# Edits to a minibinder against an Acaryochloris cupin protein

The binder covered a surface made mostly of β-strands on a cupin domain-containing protein from an unclassified Acaryochloris. Aliphatic and aromatic side chains lay there alongside polar and charged ones. The 68-residue starting design met this surface with two helices and the two strands between them.

Target sequence: MFNAPMLTLEKLADSQPLPLLNQRTWGAFSILDEGARYKIKRVEVKPGHSLGLHLHYHRSEHWIVVAGIAKVTCGDQEILLSANQSSYIPRYTMHCLENPGIVPLILIEVQNGEYLQEDDIVHYQK

Starting binder sequence: MSDEEFEREVDIAIDHLARMLAAYLAGESYYPLPTGQRIELDDEDTKQYFRAFVRLLEIRERLRRAMQ

Computed backbone of the complex, before any changes:
Amino acid sequence: MFNAPMLTLEKLADSQPLPLLNQRTWGAFSILDEGARYKIKRVEVKPGHSLGLHLHYHRSEHWIVVAGIAKVTCGDQEILLSANQSSYIPRYTMHCLENPGIVPLILIEVQNGEYLQEDDIVHYQK
Amino acid sequence: MSDEEFEREVDIAIDHLARMLAAYLAGESYYPLPTGQRIELDDEDTKQYFRAFVRLLEIRERLRRAMQ
């Protein structure tokens, strides 16, 4: 019975378009895989756009930059990341992902936590 | 987006996760990032990173077969 999940991943890998794109004003994301306590996303951010300041109570996020430039706010720090660099966002930590560049920012995001529903978010006015 | 480009994106993420998992298996309690941050390598979180790593390997395998 192990083959059924593999067939789903094969469709993702076999030159098919990415799974449903979740469009946002800042860009888009696709969920590459998810389980009870983890989620993998491919995130694309338009030039000059930002996801806004927010935090999550019950998850951490690992951001691995694969193309473009990321401006990461994490707590009191602001850090620029390029391809092959990464950042880590602990739970309860205010953060923001922004693309200050002129090309799309692409990263792989790995979420890890006990509660990964979309309602675990606190928005801050920026 | 081409399969070649997507495979490269996935490969970067695989390499990053592999380094963290190797540190965990070597008995490290944390994995430092060049930013000065560190990731705590507790058993439950590391299990989830391992699951993500395995799924990315499966995606890369499929992409490579599709490009042959």

All structures and effects on binding described here were computed, not measured. Each candidate was made from the best design so far. Target residues are labelled as such, and all others belong to the binder.

## E40P and E44Q

E40P and E44Q together produced much tighter predicted binding than the starting design. In the second strand, E40 had no stable contact, whereas P40 rested against target Y88. In the second helix, E44 had formed a salt bridge with target R37, and Q44 instead hydrogen-bonded to it and lay against it. Proline often stacks well on aromatic rings, but neither edit was tested alone. Both were carried forward.

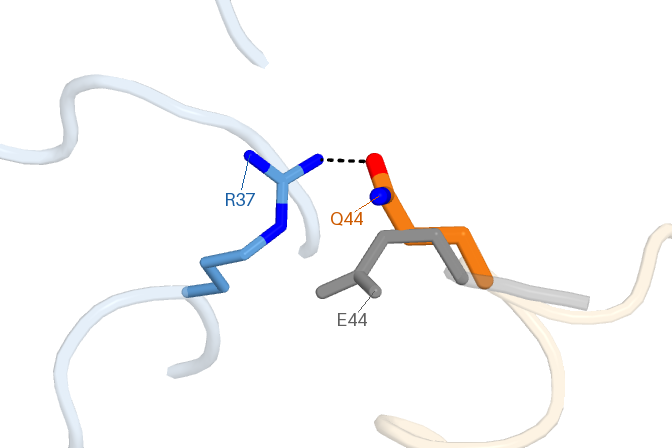
E44Q beside target R37, with the old side chain in gray, the new one in orange and the target residue in blue. Here and below, any dashes link polar atoms that lie close in one sampled model; the text counts only contacts that most of the models share.

## E9D and R55P

With E9D and R55P, computed binding came out far weaker than for the best design so far. E9, in the first helix, had formed a salt bridge with target R42, and R55, in the second, one with target D33. The variant could not be placed reliably on the target. Proline removes the charge and may have distorted the helix, although this pair did not separate the two edits.

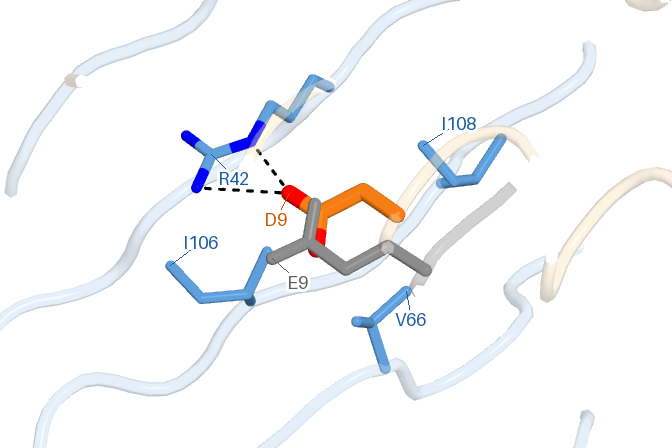
E9D with target R42, V66, I106 and I108.

## L33F and Y49M

The binder bearing L33F and Y49M was predicted to engage the target much less tightly than the best design so far. In the first strand, L33 had touched target S87, and F33 also reached target H62, S86 and Y88. Position 49, in the second helix, moved from target V110 to H62. Meanwhile, Q37 lost its hydrogen bond to target S87, I39 left target H62 and P40 left target Y88. The larger ring may have crowded these neighbors.

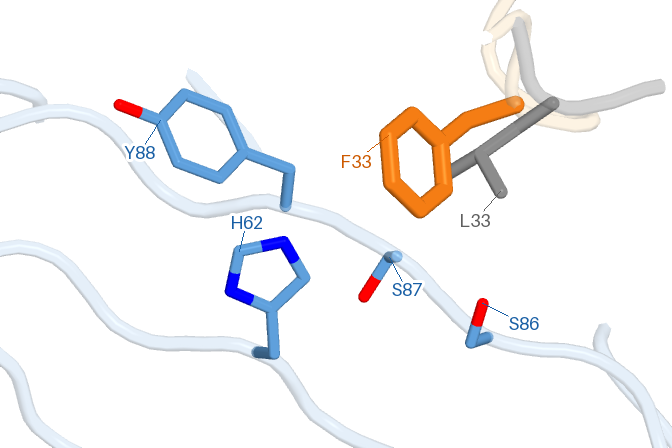
L33F with target H62, S86, S87 and Y88.

## E9D

Versus the best design so far, the E9D variant was predicted to be by far the weaker binder. Like E9, D9 formed a salt bridge with target R42 and touched target V66, so the contacts did not explain the loss. Aspartate is one methylene shorter and may have reached the arginine with poorer geometry.

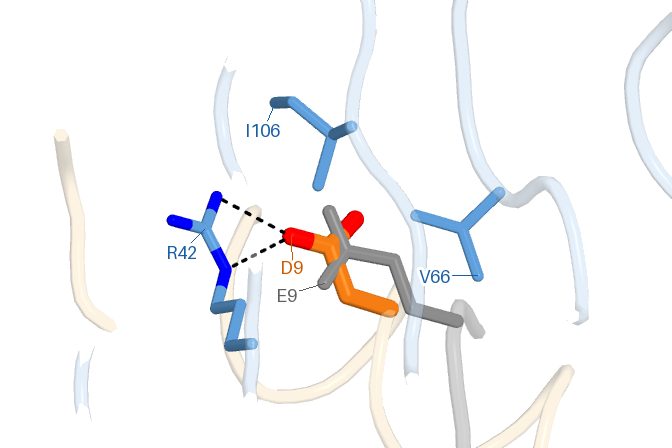
E9D beside target R42, V66 and I106.

## I39V

I39V produced modelled binding about equivalent to that of the best design so far. Both side chains lay against target H62 and Y88 from the second strand, suggesting that isoleucine's extra carbon contributed little. I39 was retained.

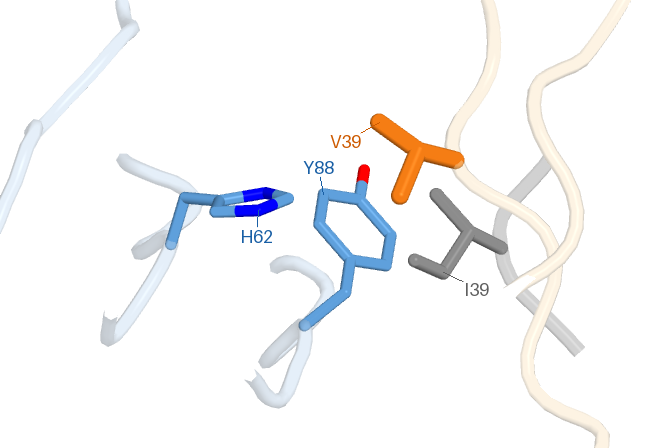
I39V beside target H62 and Y88.

## R55N

With R55N, predicted binding came out far weaker than for the best design so far. N55 hydrogen-bonded to target D33 but lacked arginine's salt bridge and its contact with target I40. Elsewhere, Q44 stopped packing against target R37, and D45 lost its contacts with target N112. A short, neutral side chain appeared poorly suited to this acidic edge.

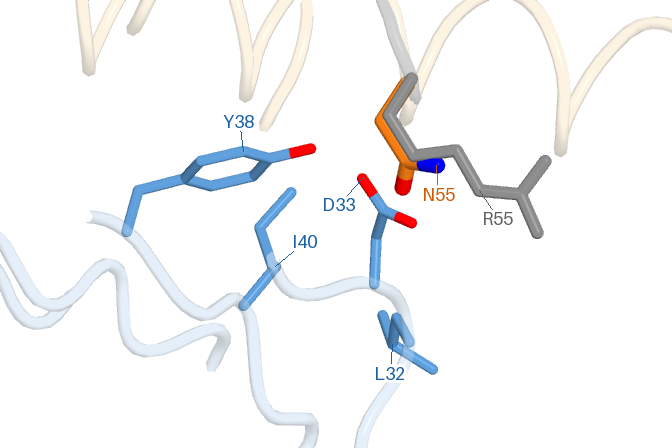
R55N with target L32, D33, Y38 and I40.

## R55K

The binder bearing R55K was expected to engage the target about as tightly as the best design so far. K55 lost the salt bridge but still touched target D33 and I40, and it hydrogen-bonded to target Q16. A52 gained contact with target Y38. Length and positive charge may therefore have mattered more than the bridge itself. R55 was retained.

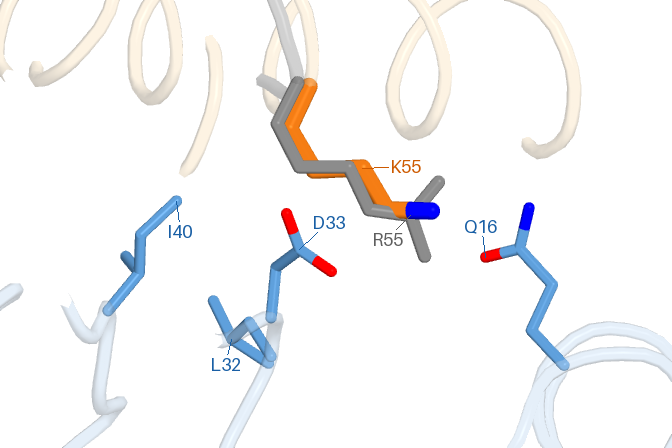
R55K with target Q16, L32, D33 and I40.

## L56R

Against the best design so far, the L56R variant was computed to be a much weaker binder. L56, in the second helix, had rested on target I40, and the variant yielded no dependable bound structure. Forcing a charge into this hydrophobic contact was the likely cost.

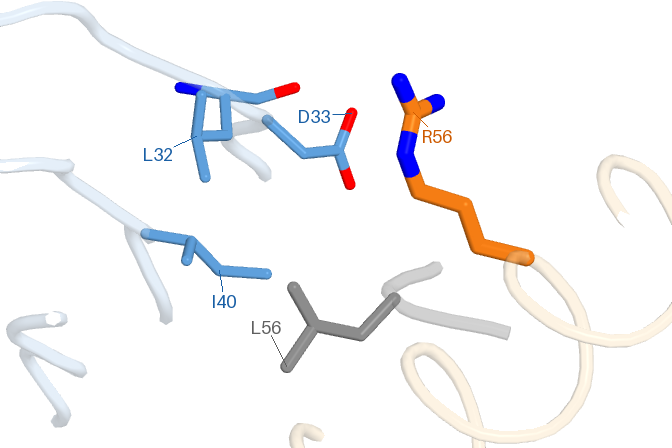
L56R, laid onto the earlier design's pose, with target L32, D33 and I40.

## E9D and Q37H

E9D and Q37H produced far looser predicted binding than the best design so far. D9 kept its contacts with target R42 and V66. In the second strand, H37 preserved glutamine's hydrogen bond to target S87 but lost the packing there and the bond to the backbone of target Y88. The D45 backbone also lost its bond to target N112. Because E9D alone had caused a large loss, the effect of Q37H remained unresolved.

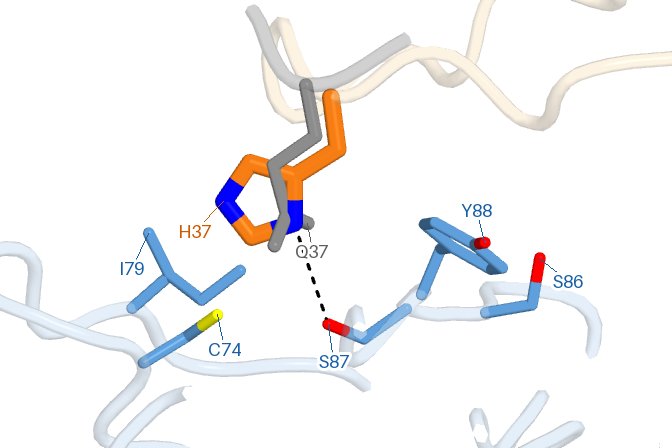
Q37H with target I79, S86, S87 and Y88.

## Q48D

With Q48D, computed binding came out stronger than for the best design so far. Q48, in the second helix, had lain against target R37 and N112. D48 kept both contacts, adding a salt bridge to the arginine and a hydrogen bond to the asparagine. Nearby, D45 gained a salt bridge with target R91 and exchanged its earlier contacts with target N112 for a side-chain hydrogen bond. Negative charge appeared to suit this basic patch, and Q48D was carried forward.

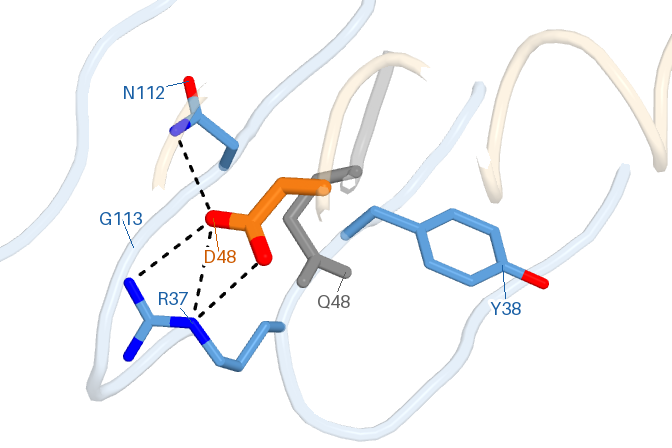
Q48D with target R37, Y38, N112 and G113.

## M1P

The binder bearing M1P was predicted to hold the target about as tightly as the best design so far. At the N-terminus, P1 kept methionine's contact with target R42 and added one with target L18, without evident benefit. The edit was not adopted from this candidate.

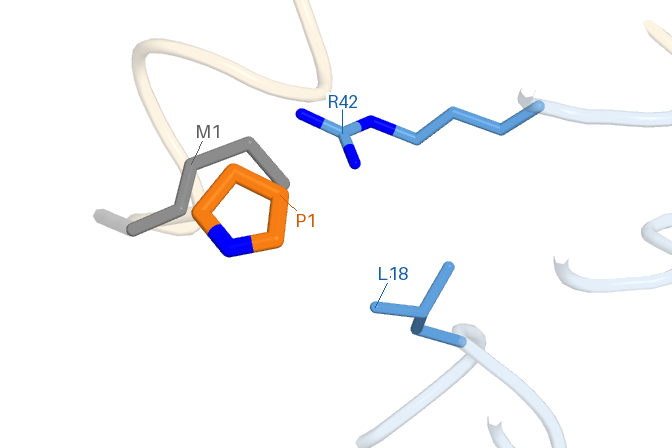
M1P beside target L18 and R42.

## K47E

Versus the best design so far, the K47E variant was modelled as an about equally good binder. Neither side chain made lasting contact with the target from this second-helix position, which probably explained why charge reversal was tolerated. K47 was retained.

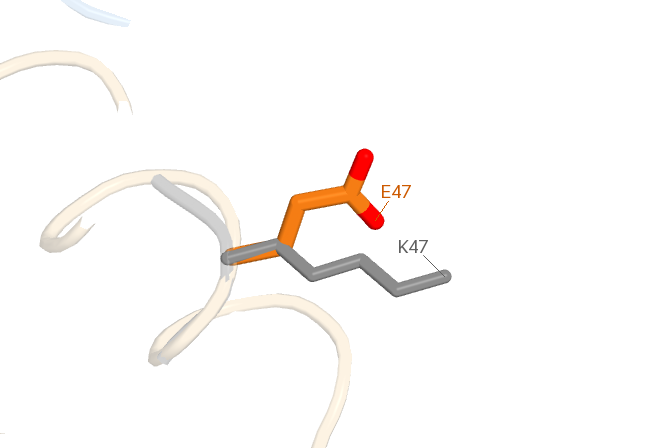
K47E, with no target residue near enough to be drawn.

## R55K and R65V

R55K and R65V produced predicted binding roughly equivalent to that of the best design so far. K55 again gave up the salt bridge while staying against target D33, and it also touched target Y38. Position 65, late in the second helix, had no stable target contact before or after. Neither edit was kept.

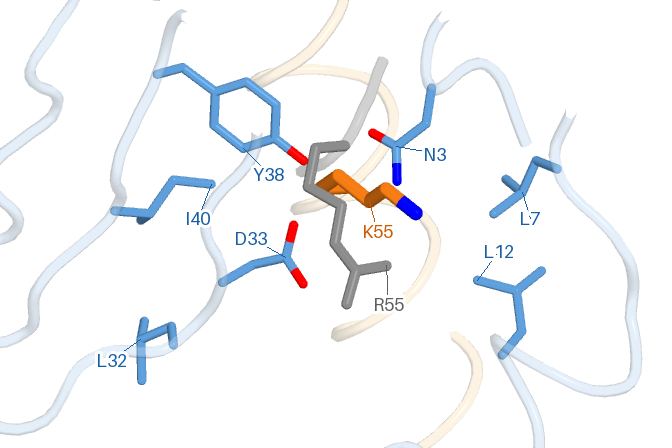
R55K with nearby target residues, including L32, D33, Y38 and I40.

## I12N and L56Y

With I12N and L56Y, modelled binding came out far weaker than for the best design so far. In the first helix, N12 kept isoleucine's contact with target N84 but lost target V66. Y56 reached beyond target I40 to target L32 and I108. The binder shifted, separating M1 from target R42 and A13 from target I108, and breaking the E9 salt bridge, although D45 and Y49 gained contacts. Polarity at 12, bulk at 56 or both could have been responsible.

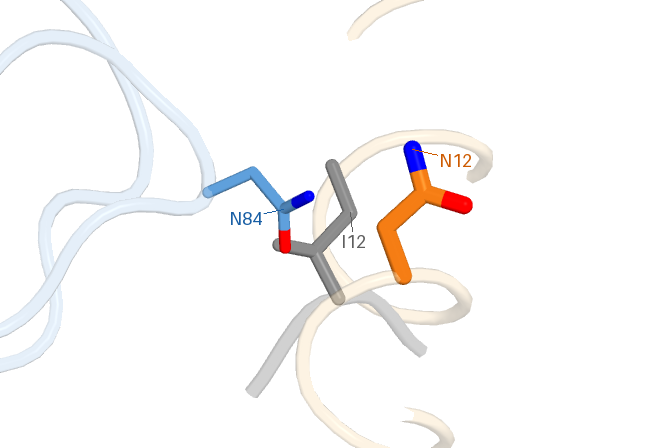
I12N beside target N84, with the old binder laid onto the new pose.

## M1P and Y49W

The binder bearing M1P and Y49W was predicted to engage the target more tightly than the best design so far. P1 stayed against target R42. Y49 had hydrogen-bonded to target H62 and packed against it and target N112, whereas W49 only grazed these residues and target V110. H16 gained packing with target S86 and M20 with target H62, while D48 lost its hydrogen bond to target N112. Since M1P alone had been neutral, the gain probably depended on Y49W, though the tryptophan's own contacts did not explain it. Both edits were carried forward.

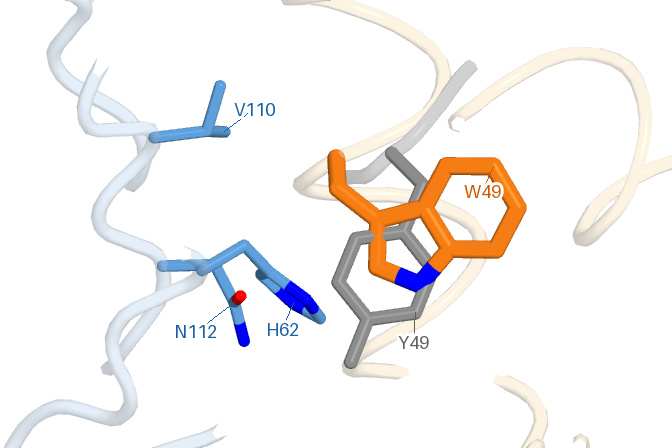
Y49W with target H62, V110 and N112.

## Q37F and A52T

Versus the best design so far, the variant with Q37F and A52T was expected to be much the weaker binder. F37 lay against target I79 and S87 but could not replace glutamine's hydrogen bonds to target S87 and Y88. In the second helix, T52 kept alanine's contact with target I40 and traded target Y38 for V110. H16 lost its hold on target S86. The missing hydrogen bonds or a β-branched residue in the helix may have caused the decline.

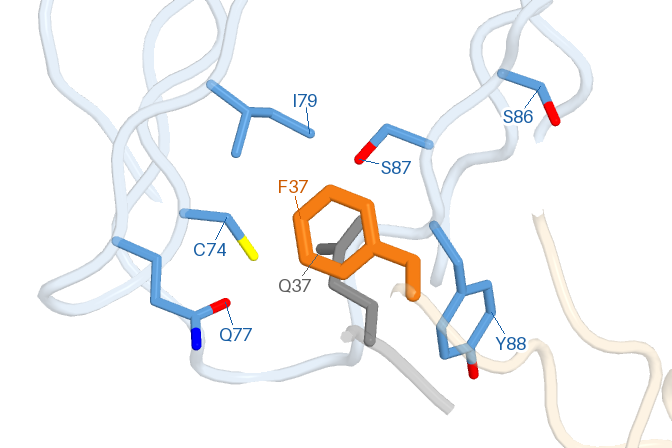
Q37F with target I79, S86, S87 and Y88.

## Q37Y and A52G

Q37Y and A52G produced far looser computed binding than the best design so far. Y37 touched target C74, I79 and S87 without glutamine's hydrogen bonds, and G52 only brushed target D33, Y38 and I40. D45 lost its salt bridge with target R91, and R55 its contact with target Y38. Glycine removes a packing methyl and tends to destabilize helices, so either edit could have contributed.

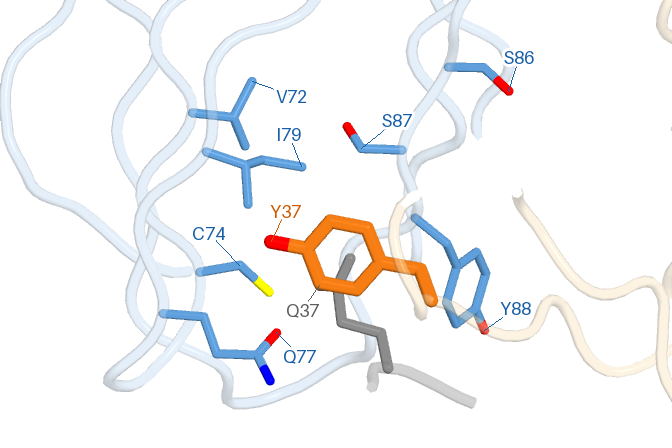
Q37Y with target C74, I79, S87 and Y88.

## The design with M1P, E40P, E44Q, Q48D and Y49W

The best design overall carried these five edits. Its interface was modelled with confidence, and it was predicted to bind far more tightly than the starting design.

Final binder sequence: PSDEEFEREVDIAIDHLARMLAAYLAGESYYPLPTGQRIPLDDQDTKDWFRAFVRLLEIRERLRRAMQ

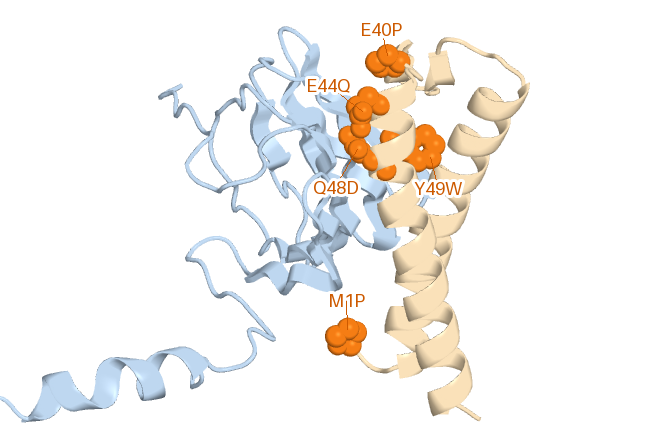
The final complex, with the target in pale blue, the binder in pale orange and side chains that differ from the start as orange spheres.

The predictions favored complementary charges around the site: glutamate at binder position 9 for target R42, aspartates at 45 and 48 for target R91 and R37, and arginine or lysine at 55 for target D33. Between them, the favored design placed nonpolar I12 on target V66, A13 on target I108, and A52 and L56 on target I40.

Along target S86 to Y88, it used H16 and Q37 for hydrogen bonds and L33, I39 and P40 for packing, with valine tolerated at 39. Support for P40, Q44 and W49 came from paired edits.

The predictions argued most directly against aspartate at 9, asparagine at 55 and arginine at 56. They also disfavored pairs that introduced an aromatic ring at 33, 37 or 56, asparagine at 12, methionine at 49, threonine or glycine at 52, or proline at 55, although none of these was tested alone.